The binder covers a largely hydrophobic surface of a DUF2505 domain-containing protein from Myxococcota, formed by two helical stretches and nearby loops, with charged residues around it. All structures and binding effects described here come from computation, not experiment.

Target sequence: MQRRELDHEIHCPPARLWQLYFDDAFNVEMYEAGLGFPSCKIAERTDDGETLHRRMVMIPKLEMPRAVAKLVGDKVGYEEIGDWVRSEGVFRWRLLLAAFGDKVRVAGTMRVVASGEARCRRLVEFEVEAKIFGVGALVEKTALNNTVDGWNASAAWINGYLARTSA

Starting minibinder: DDIFDIFKEFFKELKAFPESEAEYKLFKRYSKAFKKLTKYFKNKGYSEESKEEFKEAFIALIIKFLFELEKLRKERRKKDD

Here is the predicted structure of the unmutated complex.
Amino acid sequence: MQRRELDHEIHCPPARLWQLYFDDAFNVEMYEAGLGFPSCKIAERTDDGETLHRRMVMIPKLEMPRAVAKLVGDKVGYEEIGDWVRSEGVFRWRLLLAAFGDKVRVAGTMRVVASGEARCRRLVEFEVEAKIFGVGALVEKTALNNTVDGWNASAAWINGYLARTSA
Amino acid sequence: DDIFDIFKEFFKELKAFPESEAEYKLFKRYSKAFKKLTKYFKNKGYSEESKEEFKEAFIALIIKFLFELEKLRKERRKKDD
Repeated sequence: MQRRELDHEIHCPPARLWQLYFDDAFNVEMYEAGLGFPSCKIAERTDDGETLHRRMVMIPKLEMPRAVAKLVGDKVGYEEIGDWVRSEGVFRWRLLLAAFGDKVRVAGTMRVVASGEARCRRLVEFEVEAKIFGVGALVEKTALNNTVDGWNASAAWINGYLARTSA
Repeated sequence: DDIFDIFKEFFKELKAFPESEAEYKLFKRYSKAFKKLTKYFKNKGYSEESKEEFKEAFIALIIKFLFELEKLRKERRKKDD
């Protein structure tokens, strides 16, 4: 099992970050235009005012030889599934990796704290556990690094978006 | 198909796929990992359960390699911009 904590400065108040993080069009733009993913889809979304549930399905862009593509197929994709519980101020999330099903667990939380009136800190904690024969530790490290990179890239893109739209 | 034929085709296809020294070094590291995985499978024997476990591990290594390779390529594109 691997565990990681991330702390990002975001250039907006907490309420704005929550709004952007759960805005469907914003997320599709981030993944497809910002990160170059062939596909980002909101497969499920419900919101009863206290708890917002969302399932997003992502297919990243990966170049590979044709023979490798036949073997791998669509297993490069993943889903983010989670619940934002407003009274607790927490988004509880997990990733479902197409290649590994329930043999790899990536799960964590996102919280947001104010940092003055115009900024906030996005606090992410997560764990990775892989129960894959022979390569579990390798898969854990890779999933950890990919998750860290994804959260870091998200923070950078959000701040870039905020800078472009503040004019 | 035989899993060793899959490994052979994968190795042949990926040998020419790296485009830089960094990518080639990454490929060489993963080549060693694939060879170790193959040796382990041969020593474990052939059952339907062990073949499926091995296929999953093999696919996991391929996906890991492709993600790390894409990371290197993204960093190059960023510098070229």

Binder helix 1 lies against target residues E63 to L71, helix 2 meets target F133, and helix 3 spans both helical stretches. Each trial edits the parent, the best binder so far.

## Trial 1: K74→H

Binder K74, in helix 3, only grazes target L35. With K74→H, predicted binding is essentially unchanged, and the parent stays. Histidine finds no lasting partner, suggesting that the original contact contributes little.

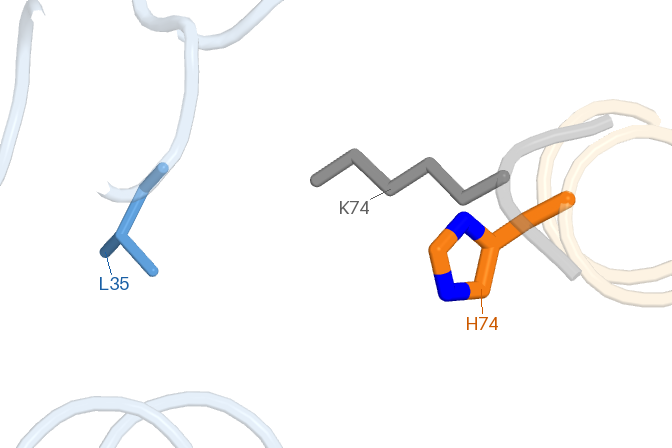
K74→H beside target L35, with the old side chain gray, the new one orange and the target blue. Here and below, any dashes link polar atoms that lie close in one sampled model; the description keeps to bonds found in a majority of the models.

## Trial 2: L14→I

L14→I reshapes a helix 1 side chain that rests on target P65 and V68. The variant scores level with the parent and is not kept. Isoleucine retains only the P65 contact, so a similarly sized hydrophobic residue appears sufficient.

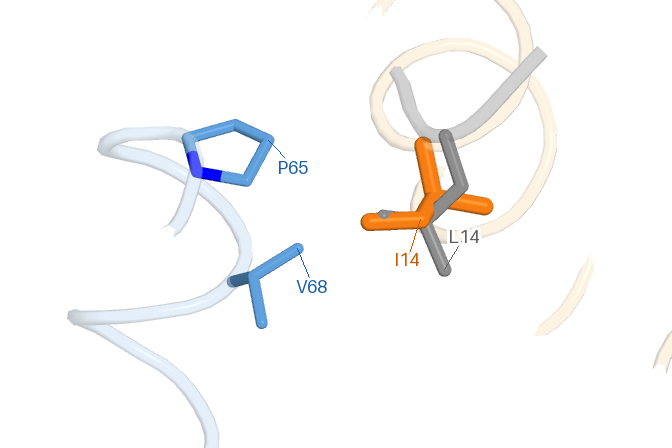
L14→I with target P65 and V68.

## Trial 3: D5→K

D5→K reverses a charge in helix 1, where the aspartate makes no consistent target contact. Predicted affinity holds about steady, so D5 remains. Lysine also stays clear of the target, and binder E70 leaves target L62 at no apparent cost.

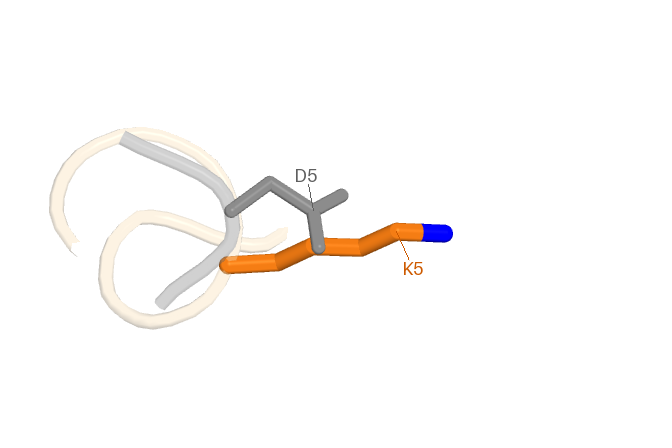
D5→K, with no target residue near enough to draw.

## Trial 4: E9→P and L14→F

In helix 1, E9→P replaces a residue that brushes target A67, while L14→F enlarges the one on target P65 and V68. The pair is predicted to weaken binding and is dropped. The model cannot place this variant reliably. Proline may disrupt the helix, since it lacks a backbone hydrogen-bond donor, or phenylalanine may crowd the site; their effects cannot be separated.

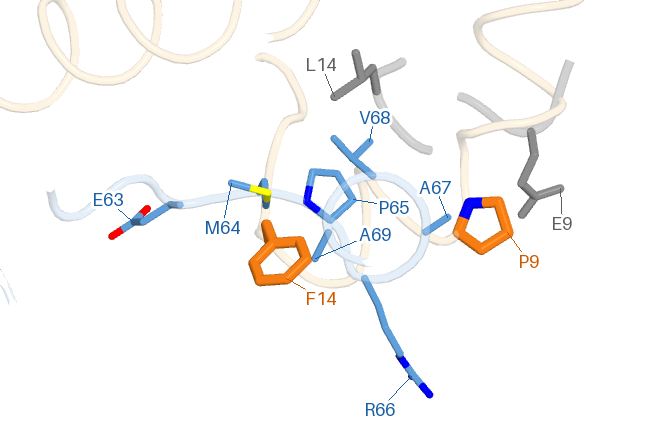
E9→P and L14→F laid onto the parent's pose, with target E63 through A69.

## Trial 5: L14→N

L14→N makes the binder residue facing target P65 and V68 polar, with little change in size. This design is less likely to bind, by the model, and leucine stays. Its position on the target is uncertain, but an amide would probably give up water here without gaining hydrogen bonds in return.

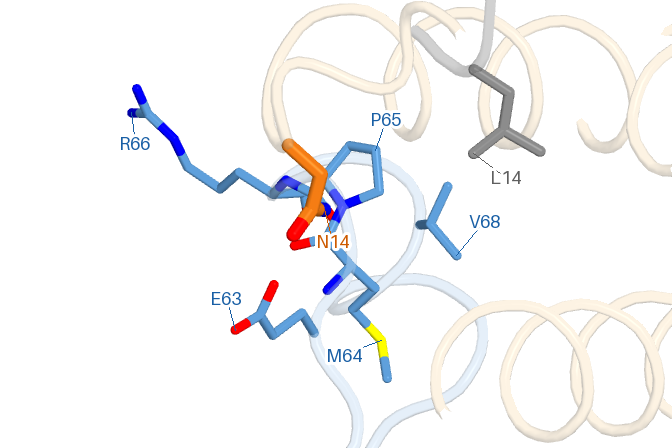
L14→N laid onto the parent's pose, near target P65 and V68.

## Trial 6: K64→V

Binder K64, in helix 3, lies against target L138 and T142 and hydrogen-bonds to the latter. With K64→V, predicted affinity increases greatly, and the variant becomes the parent.

Valine gives up the hydrogen bond but touches both residues and adds target V139, while binder F58 leaves target L71. Burying a charge is costly, so a compact hydrocarbon probably suits this mostly nonpolar patch better than lysine does, even with its hydrogen bond.

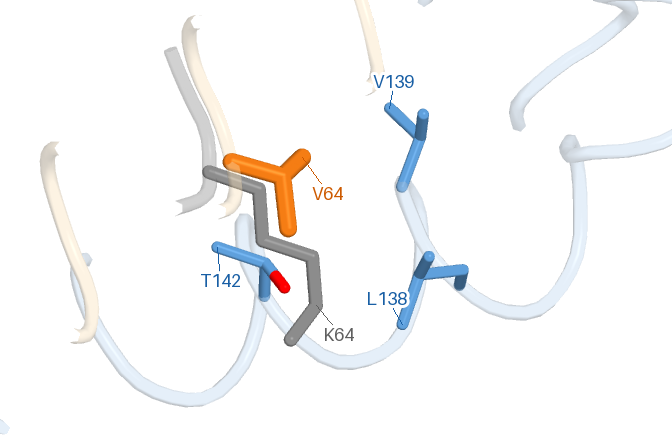
K64→V with target L138, V139 and T142.

## Trial 7: E13→W

E13→W puts a large aromatic in helix 1, where glutamate touches target A67. Predicted binding is reduced, and the edit is discarded. Tryptophan instead meets target M64 and P65. Binder I6 gains target L71, but binder F7 and F10 lose it, and F10 also loses target A67. The ring may be shifting the whole helix.

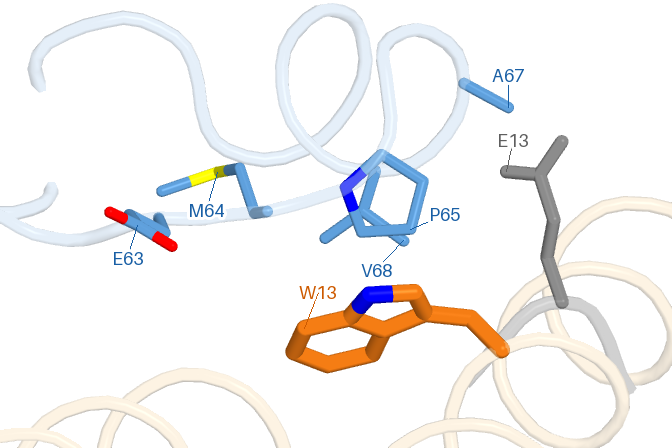
E13→W near target M64, P65 and A67.

## Trial 8: A33→V

A33→V enlarges a helix 2 residue that has no stable contact with the target. The variant scores above the parent and replaces it. Valine only skims target V135, while binder E53 gains contact with target F133. These small changes do not clearly explain the gain; valine may help seat the binder's helices against that loop.

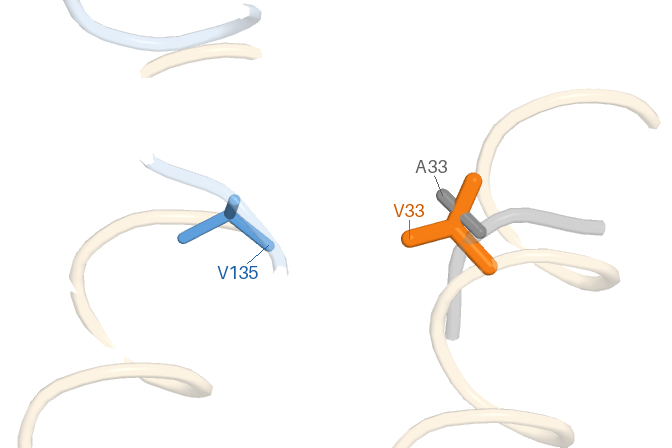
A33→V with target V135.

## Trial 9: E13→K

E13→K reverses the charge of the binder residue beside target A67. By the model, binding is about as likely as before, and E13 stays. Lysine keeps that contact, while binder F58 replaces binder F7 on target L71. The sign of the charge seems unimportant here.

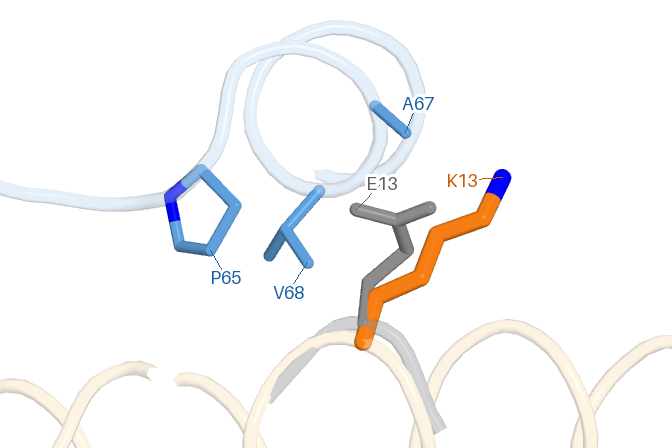
E13→K with target P65, A67 and V68.

## Trial 10: A60→L

Binder A60, in helix 3, nestles against target F100 and I132. Predicted affinity decreases with A60→L, so alanine is retained. Leucine keeps both partners and reaches target V139, but binder F41 and E53 lose target F133. Binder E70 also moves away from the like-charged target E63, evidently without compensating. The larger side chain may act as a wedge, adding contact locally while loosening it nearby.

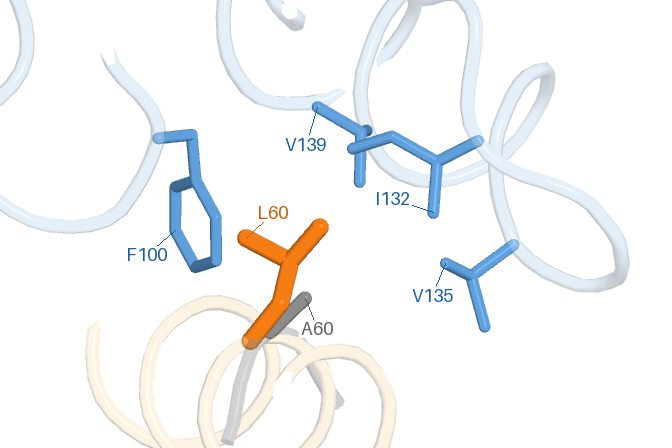
A60→L with target F100, I132, V135 and V139.

## Trial 11: R73→Y

R73→Y replaces a helix 3 arginine that forms a salt bridge with target E63. The result scores below the parent and is set aside. Tyrosine only brushes target E63 and M64. Binder L66 gains target V68, but binder F7, F10 and L14 lose target L71, A67 and P65, respectively. This disturbance of helix 1 may matter more than the missing salt bridge.

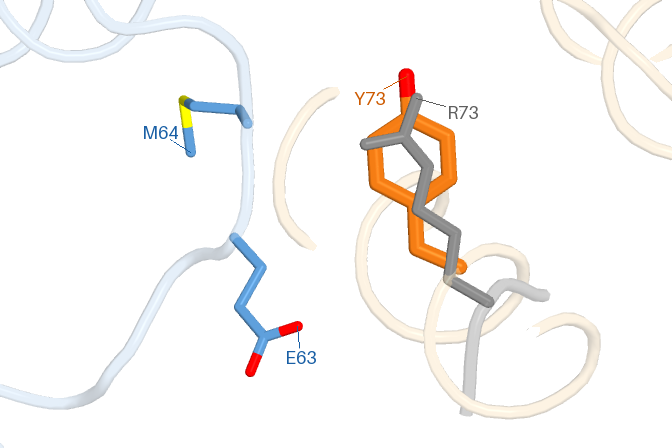
R73→Y with target E63 and M64.

## Trial 12: E13→F and L14→W

E13→F and L14→W place aromatics side by side, where binder E13 touches target A67 and binder L14 touches target P65 and V68. Together they are predicted to weaken binding, and neither is kept. Phenylalanine meets target P65, and tryptophan covers target M64, P65 and V68. The contacts offer no clear cause, and neither edit is isolated, though the outcome fits the earlier hints that bulky rings sit poorly here.

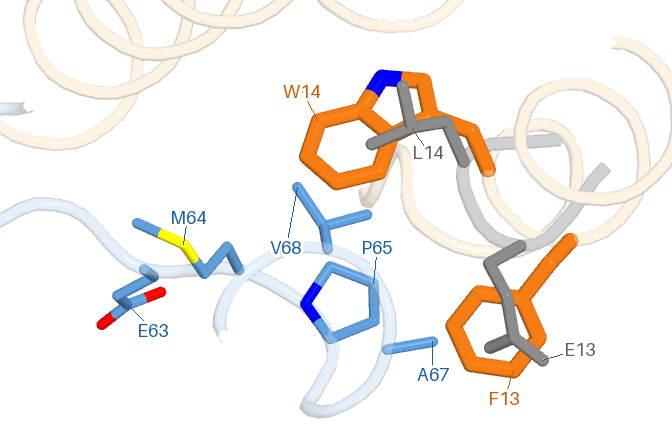
E13→F and L14→W near target M64, P65, A67 and V68.

## Trial 13: R73→H

R73→H shortens the binder side chain that pairs with target E63. Predicted binding is about the same, and arginine stays. Histidine makes no persistent contact, and binder E70 no longer sits near target E63. The salt bridge thus looks dispensable, perhaps because that repulsion eases as it goes. Its loss alone is unlikely to explain the tyrosine result.

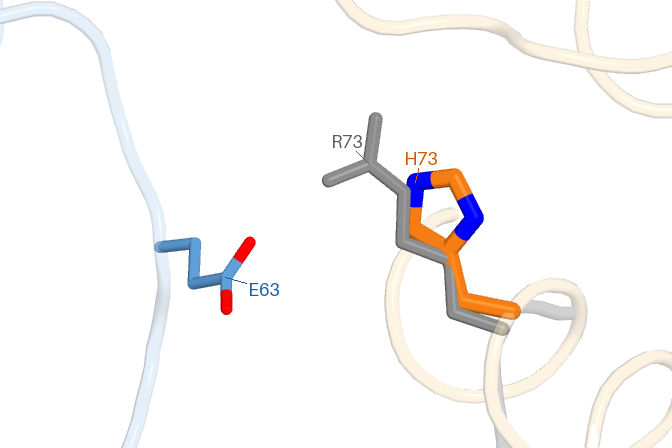
R73→H with target E63.

## Trial 14: L14→K

L14→K introduces a charge where the binder meets target P65 and V68. The model finds the variant less likely to bind, so the parent stands. Lysine does not settle on the target. Binder F10 trades target A67 and L71 for P65, and binder F7 also loses L71. As with asparagine, a polar group seems a poor match for this nonpolar spot.

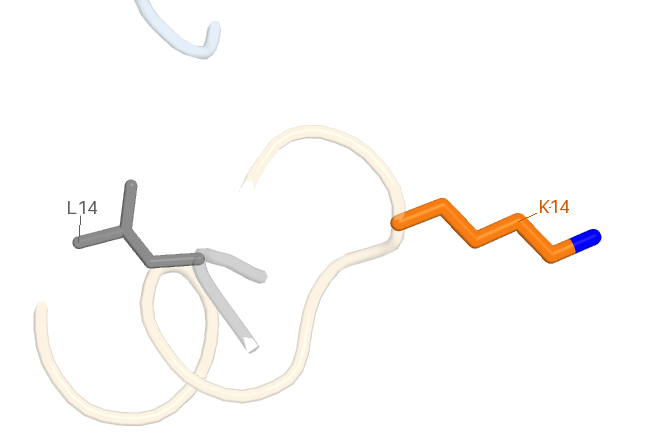
L14→K, with the parent laid onto the new pose and no target residue near enough to draw.

## Trial 15: F10→Y and I59→L

F10→Y adds a hydroxyl to the helix 1 ring lying across target A67, V68 and L71, while I59→L reshapes a helix 3 residue that grazes target V72 and K75. Predicted binding is improved, and both edits are kept. Tyrosine retains the ring's partners, and leucine settles against target L71. Better coverage of L71 is a plausible reason, but neither edit can be credited alone.

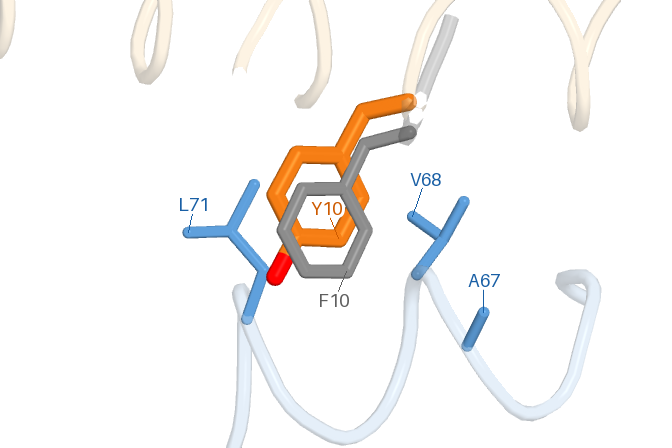
F10→Y with target A67, V68 and L71.

## What the target wants

The best design carries F10→Y, A33→V, I59→L and K64→V. It scores far above the starting binder, and its interface is predicted with confidence.

Final sequence: DDIFDIFKEYFKELKAFPESEAEYKLFKRYSKVFKKLTKYFKNKGYSEESKEEFKEAFLALIIVFLFELEKLRKERRKKDD

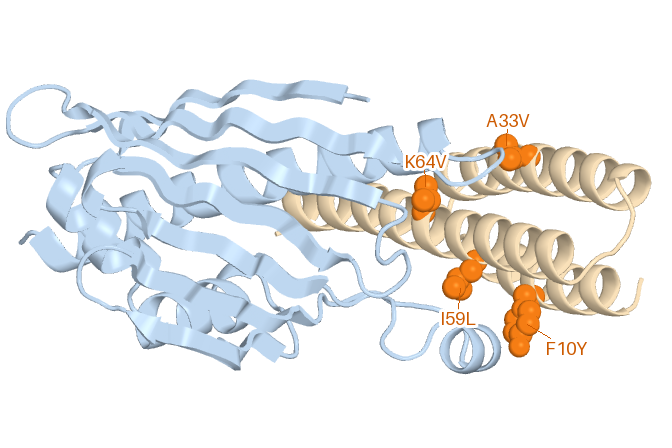
The final complex, with the target pale blue, the binder pale orange and side chains that differ from the start as orange spheres.

The predictions favor hydrophobic side chains matched to the space available. The clearest case is binder position 64, where valine against target L138, V139 and T142 is much preferred to lysine. They also favor a small residue at binder position 60, valine at 33, and leucine or isoleucine at 14. Binder Y10 and L59, both on target L71, are favored as a pair.

Untested positions complete the modelled interface: binder F17, L66 and F67 cover the target loop from P60 to P65, and binder L37, Y40 and F41 gather around target F133. Binder E56 and K71 form salt bridges with target K103 and D149, respectively.

On the binder, position 13 tolerates either charge and 73 accepts histidine. The predictions argue against polar or charged residues at 14, tryptophan at 13, leucine at 60 and tyrosine at 73. Proline at 9 and aromatics at 14 also look risky, although they appear only in combined edits.